# A nanobody against a Weaselvirus MazG-like protein

The surface this nanobody covers is largely helical, with exposed arginines, a tyrosine and small hydrophobic side chains, bordered by a loop carrying glutamates and a phenylalanine. It belongs to a MazG-like nucleotide pyrophosphohydrolase from an unclassified Weaselvirus, possibly just one domain of it. All structures and binding effects here are computed, so treat them as plausible estimates rather than measurements.

Target: MGIDIGQAHWAYGSFHRFRTRLAEAEGIDLNQMEGFQRPIGECARNSWTNDAGEDITILRPFLDHSDCDGELSWQECEQVVDRLAEILNEWAKASESEFDHDVYEGRVLVTEMRACINHKEALEFW

Starting nanobody: QVQLVESGGGLVQAGGSLRLSCAASGSVSSDDEMGWYRQAPGKQRELVAAIRGDGKTGYADSVKGRFTLSRDNAKNTVYLQMNSLKPEDTAVYYCNVFEDIIYWGQGTQVTVSS

Co-folded model of the target and the binder:
């Protein structure tokens, strides 16, 4: 049971935590963003675009995406892959634990994205 | 490009030992992280052990205390010493090198009979 993105796999619930952690690296509280469910009575959700109509993060196609279906185009993979890899490298440097599962599974994801870019193929979510 | 050549797999009785080797060649650096994954039939691939460019090692909980990963930087070769082997360790073991992507070896079969 879990989320598959190419050969990358997260256990159920862990994928949301992974993307929340990525969003934090971009200064974003993912659970406050439009498109995410919130407890009853919560205030208005934050927008993915700034006042100039620009996305607030280059990672938006990955962060603002269904977790279990759909796809990223190879162009969207090209948009996000370098920043994703950069964040994973920073986590790897900062880690004092023997394994940081997000780093290792994220590297599989980066590998899948670069393959999709090279072959002009979409990356599917399962 | 990176080429990986694994060796040392085989059939062994439970409680026995094996030593896997993986030699990396091509555009590799001693700073590249190397490691081992394994996959049993019908199961997800799992990370077994990894060694970072700075020499720090990590192990899956299921193998801690039984497996030891080491590296010869001059040869860009890693060794996985597997002691106290169990039938649950039966899998194809894949060496890997991480650079901008993960490069995988072809795999070497380890079979542990009870």
């Amino acid at each position: 049971m879990g989320i598959d993105i190419g050969q990358a796999h997260w256990a159920y619930g862990s994928f949301h935590r992974f993307r929340t952690r990525l969003a934090e690296a971009e200064g974003i509280d993912l659970n406050q963003m439009e498109g995410f469910q919130r407890p009853i009575g919560e205030c208005a959700r934050n927008s993915w675009t700034n006042d100039a109509g620009e996305d607030i993060t280059i990672l938006r196609p990955f962060l603002d995406h269904s977790d279990c279906d759909g796809e990223l185009s190879w162009q969207e993979c090209e948009q996000v892959v370098d920043r994703l890899a950069e964040i994973l490298n920073e986590w790897a440097k900062a880690s004092e634990s023997e394994f940081d599962h997000d780093v290792y599974e994220g590297r599989v994801l980066v590998t899948e994205m670069r393959a999709c870019i090279n072959h002009k193929e979409a990356l599917e979510f399962w | 490009q990176v080429q990986l050549v694994e060796s040392g797999g085989g059939l062994v009785q439970a409680g026995g030992s094996l030593r896997l080797s993986c030699a990396a060649s091509g555009s590799v650096s001693s700073d590249d992280e190397m490691g081992w994954y394994r996959q049993a039939p019908g199961k997800q691939r799992e990370l077994v052990a990894a060694i970072r460019g700075d020499g720090k090692t990590g192990y899956a909980d299921s193998v801690k205390g039984r497996f030891t990963l080491s590296r010869d930087n001059a040869k860009n070769t890693v060794y996985l010493q597997m002691n106290s082997l169990k039938p649950e360790d039966t899998a194809v073991y894949y060496c890997n090198v991480f650079e901008d992507i993960i490069y995988w070896g072809q795999g070497t079969q380890v079979t542990v009979s009870s």

Numbering is sequential along each chain, not an antibody scheme. Each design mutates the incumbent, the best design so far.

## CDR2 and CDR3 across the target's helix and loop

The first design combines G58L, F98W and I102Q. In CDR2, G58 only grazes target E98 and F99. In CDR3, the binder's F98 rests on target R107, while I102 contacts R107 and V108 and hydrogen-bonds to T111 through its backbone. Predicted affinity decreases sharply, and no reliable pose emerges. A polar glutamine may suit the patch at V108 poorly, but the three mutations can't be separated.

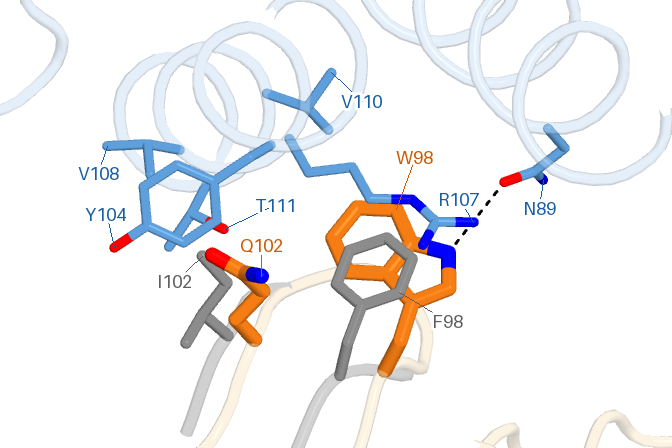
I102Q and F98W near target R107, V108 and T111, with old side chains gray, new ones orange and target residues blue. The close-ups each come from a single predicted structure, whose polar contacts are dashed; the description keeps to bonds found in a majority of the models.

Next comes G58L with T57A, whose threonine has no consistent target contact. Computed binding goes up, making this the incumbent. L58 lies against target E98 and Y104, while A57 stays uninvolved. Binder K56 picks up target E96, and binder K64 loses its salt bridge to E98. Leucine probably fills space that glycine left empty.

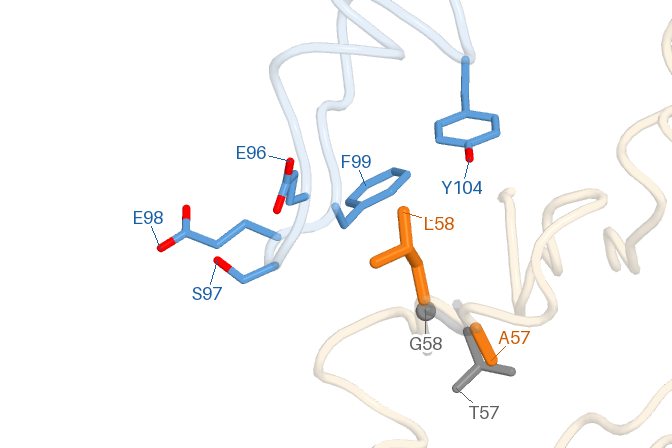
G58L and T57A beside target E98, F99 and Y104.

L58K and I101T replace that leucine and a CDR3 isoleucine lying on target T111 and R114. Predicted affinity decreases. K58 hydrogen-bonds to the target's S95 backbone and touches E96 and F99, but leaves Y104. T101 hydrogen-bonds to T111 but leaves R114. Binder Q44 and K56 also lose their contacts with target H9 and E96. The new hydrogen bonds apparently don't repay the lost packing.

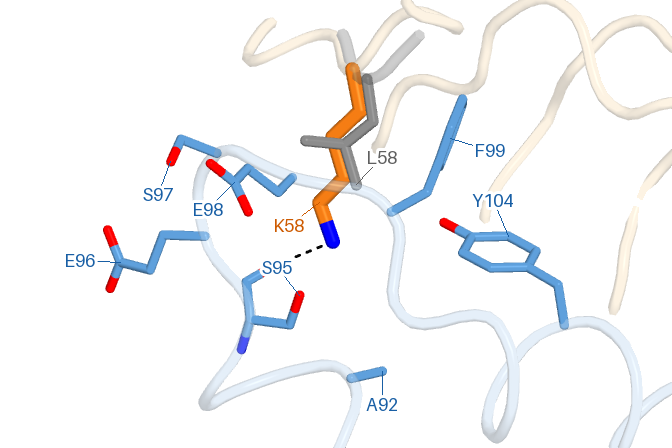
L58K among target S95, E96, F99 and Y104.

A57T restores threonine at a position making no lasting contact, alongside F98Y over target R107 and I101Q over T111 and R114. Computed binding goes up, and all three carry forward. Y98 and Q101 keep their predecessors' partners, and T57 brushes target S97. Binder R45 loses its hydrogen bond to the target's Q7 backbone, and K56 loosens from E96. The contacts don't explain the gain, though more polar side chains may suit these arginines.

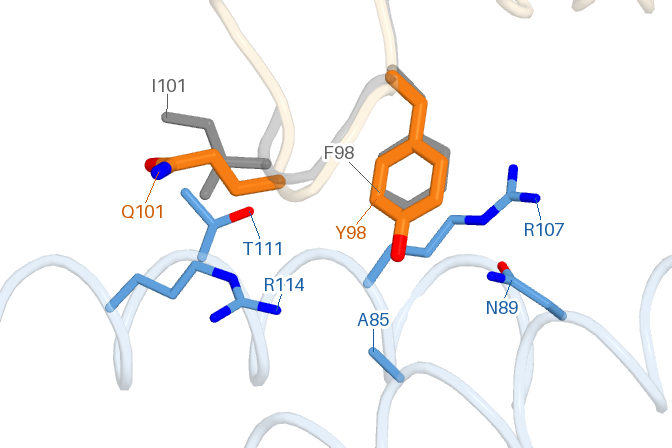
I101Q and F98Y with target R107, T111 and R114.

## Around target R107 and V108

Y98V and I102R change both CDR3 residues that lean on target R107. Computed binding goes down steeply, leaving no dependable pose. Valine lacks a flat ring to lay against arginine, and R102 would put like charges together.

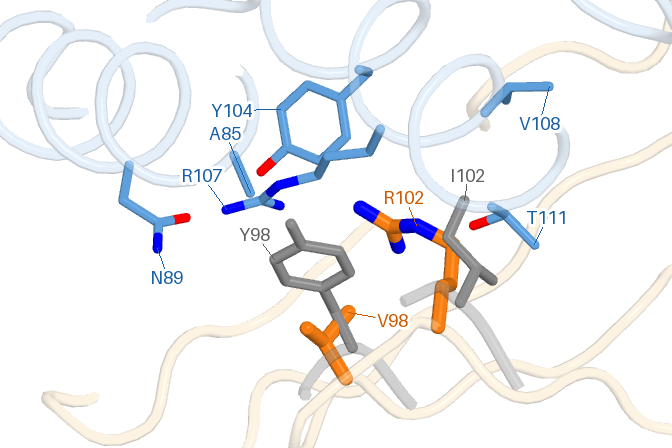
I102R and Y98V, overlaid on the incumbent's pose, near target R107 and V108.

E33D and I102V each remove one carbon. E33, in CDR1, forms a salt bridge with target R107 and both touches and hydrogen-bonds to Y104; I102 sits on R107 and V108. The result is a large decrease in predicted affinity, with the binder's placement uncertain. The chemistry is conserved, so reach may matter at one or both sites.

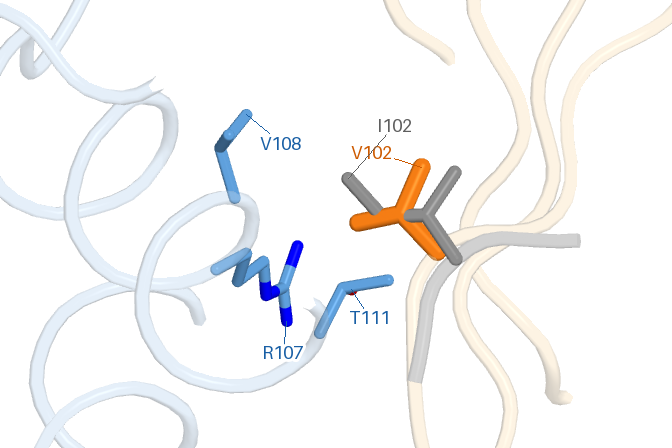
I102V next to target R107, V108 and T111.

Y98S and I102N put small polar residues in place of the ring on target R107 and the isoleucine on R107 and V108. Predicted affinity decreases greatly, and the complex is poorly defined. Both mutations remove nonpolar surface, a likely cause.

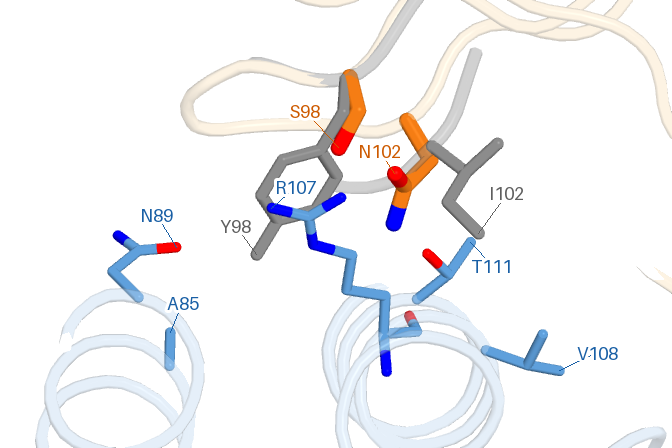
I102N and Y98S, superimposed on the incumbent's pose, with target R107 and V108.

## The CDR2 side and the flank of R107

K56L and Y59W alter binder residues that just skim target E96 and F99, respectively, while Y98E replaces the ring on R107. Computed binding goes down a long way, with no trustworthy pose. An opposite charge may be no substitute for the ring, although the CDR2 mutations could also be responsible.

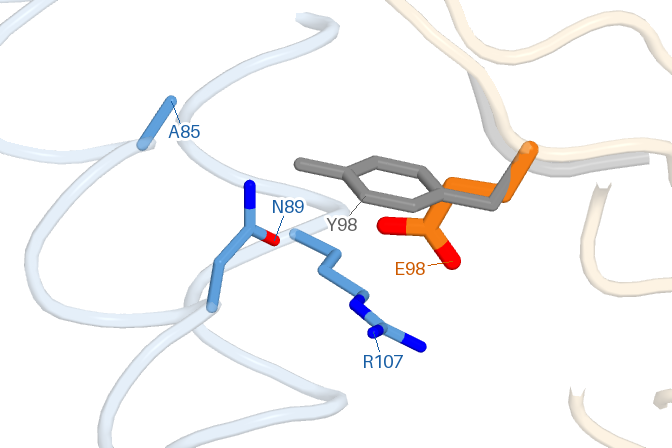
Y98E, placed on the incumbent's pose, near target N89 and R107.

Another design pairs Y98D, again at target R107, with L58S, whose leucine now rests on target F99 and Y104. Predicted affinity decreases markedly, and no clear binding mode remains. Shrinking both side chains presumably leaves gaps in two places.

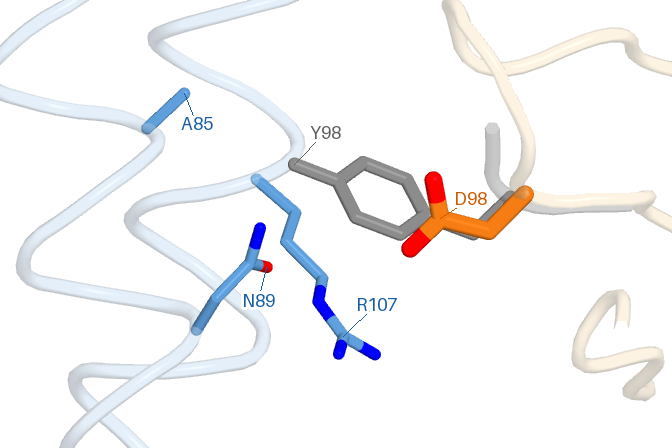
Y98D, set into the incumbent's pose, facing target N89 and R107.

L58Y and Y98H supply different rings to those same sites, at target F99 and Y104 and at R107. Computed binding goes down heavily, without a credible pose. Tyrosine may crowd the target's aromatics, or histidine may cover R107 too poorly.

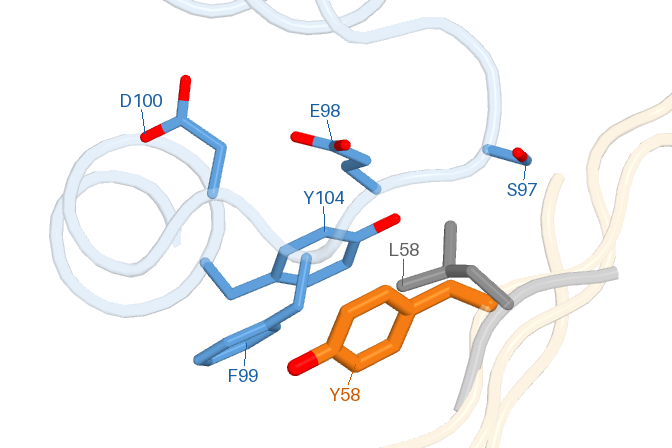
L58Y, overlaid on the incumbent's pose, beside target F99 and Y104.

A50R enlarges a CDR2 alanine sitting against target Y104, and D100V changes a CDR3 residue whose backbone hydrogen-bonds to target R114. Here predicted affinity decreases drastically, and docking becomes unreliable. Arginine may not fit in the alanine's space, while valine removes a negative charge near R114.

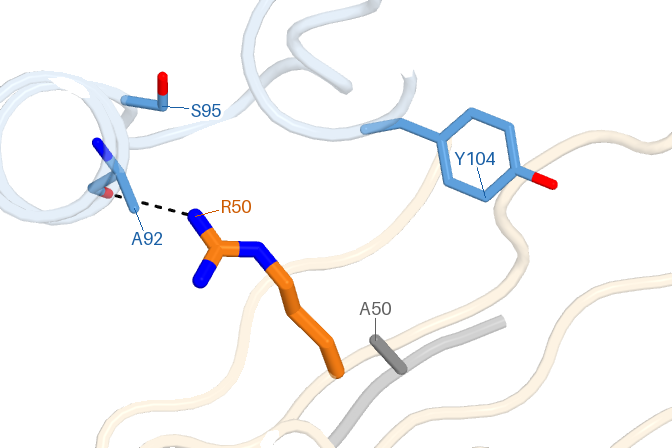
A50R with target A92, S95 and Y104.

R52Y replaces a CDR2 arginine that hydrogen-bonds to the target backbone at A92 and E96, and Y98I replaces the ring on R107. Computed binding goes down by a wide margin, with no convincing pose. Tyrosine probably can't reproduce arginine's several hydrogen-bond donors, and isoleucine offers no flat face.

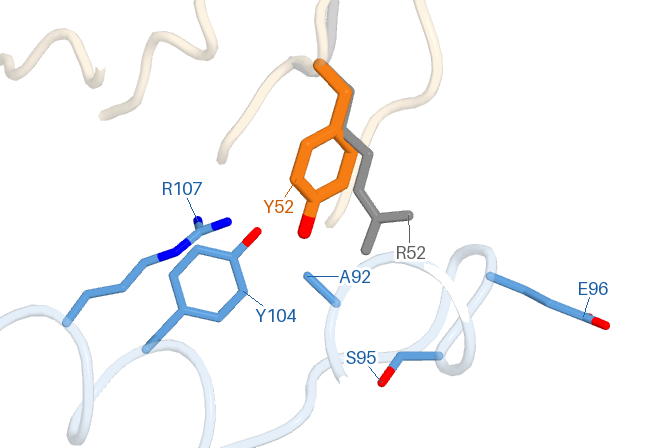
R52Y, superimposed on the incumbent's pose, near target A92 and E96.

## The S97 loop and the helix from R107 to R114

L58I reshapes the side chain on target F99 and Y104, while E99I changes a binder CDR3 glutamate with no persistent target contact. Predicted affinity increases, giving a new incumbent. I58 keeps both aromatics and adds target S97; I99 still has no regular partner. Isoleucine's branching may fit the loop better, though an indirect effect of E99I is possible.

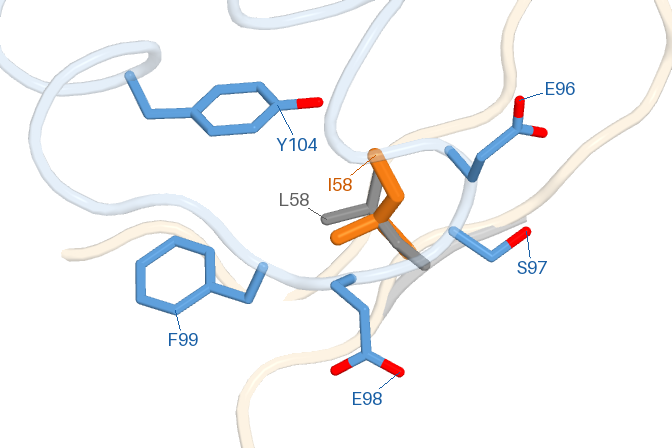
L58I against target S97, F99 and Y104.

T57V and Y98F each give up a hydroxyl, one at the fringe of target S97 and the other over R107. Computed binding goes down. V57 and F98 keep the same contacts, so these reveal no cause, but at least one hydroxyl seems useful.

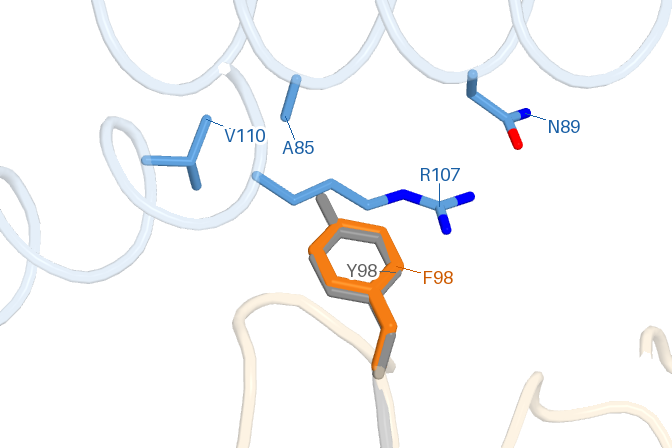
Y98F near target A85, N89 and R107.

E33L, R52K and Y98W change the glutamate holding target Y104 and R107, the arginine holding A92 and E96, and the tyrosine on R107. Predicted affinity decreases substantially. W98 spreads across target A85, R107 and V110 and hydrogen-bonds to N89, but L33 and K52 hardly reach their partners. Losing the salt bridge and the hydrogen bonds at 33 and 52 probably outweighs anything tryptophan adds.

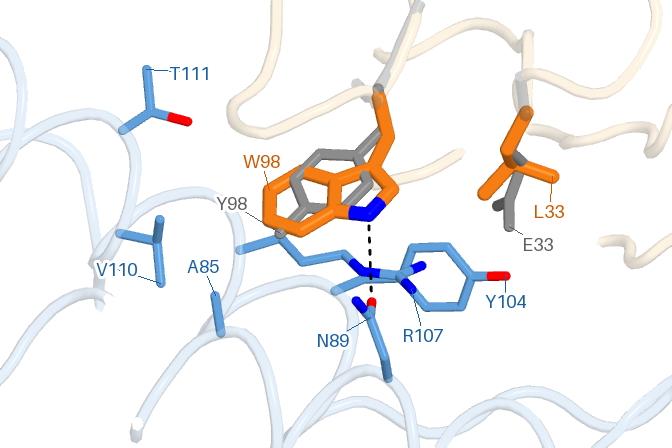
Y98W and E33L with target N89, Y104, R107 and V110.

Q101R and I102W enlarge the neighbors lying on target T111 and R114 and on R107 and V108. Computed binding goes down sharply, and the pose is unresolved. R101 could repel R114, and tryptophan may be too bulky.

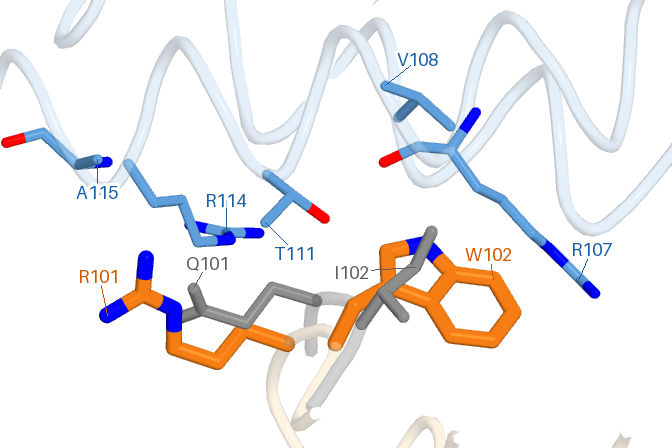
I102W and Q101R, placed on the incumbent's pose, along target V108, T111 and R114.

## What this target wants

The best design is the incumbent established by L58I and E99I. Relative to the start it carries G58I, F98Y, E99I and I101Q, with much higher predicted affinity and a confidently modelled interface.

Its sequence: QVQLVESGGGLVQAGGSLRLSCAASGSVSSDDEMGWYRQAPGKQRELVAAIRGDGKTIYADSVKGRFTLSRDNAKNTVYLQMNSLKPEDTAVYYCNVYIDQIYWGQGTQVTVSS

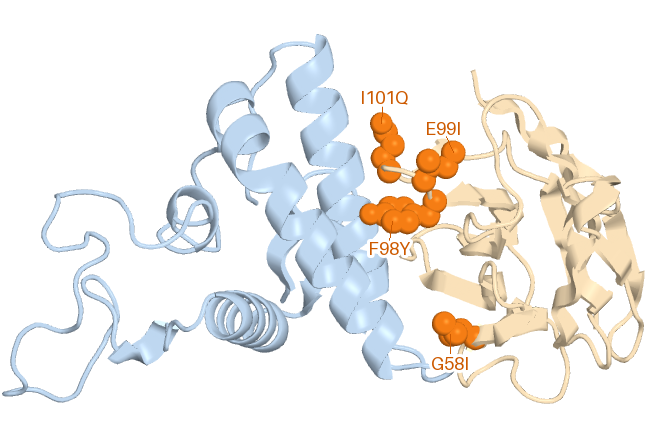
The final complex, target pale blue and binder pale orange, with side chains that differ from the start as orange spheres.

Every design changes several residues, so individual preferences are inferences. The predictions favor a binder built around target Y104 and R107, with glutamate at 33 engaging both. Around Y104 they favor a small residue at 50 and a branched aliphatic one at 58, which also covers F99; framework Y37 and L47 complete that site. Arginine at 52 holds the target backbone, and lysine at 56 pairs with E96.

In the binder's CDR3, they favor tyrosine at 98 against target R107, isoleucine at 102 against R107 and V108, and glutamine at 101 over T111 and R114, beside the retained D100. They argue against replacing I102, removing the ring at 98, bringing positive charge near the target's arginines, or trading the polar contacts of E33 and R52 for extra bulk elsewhere.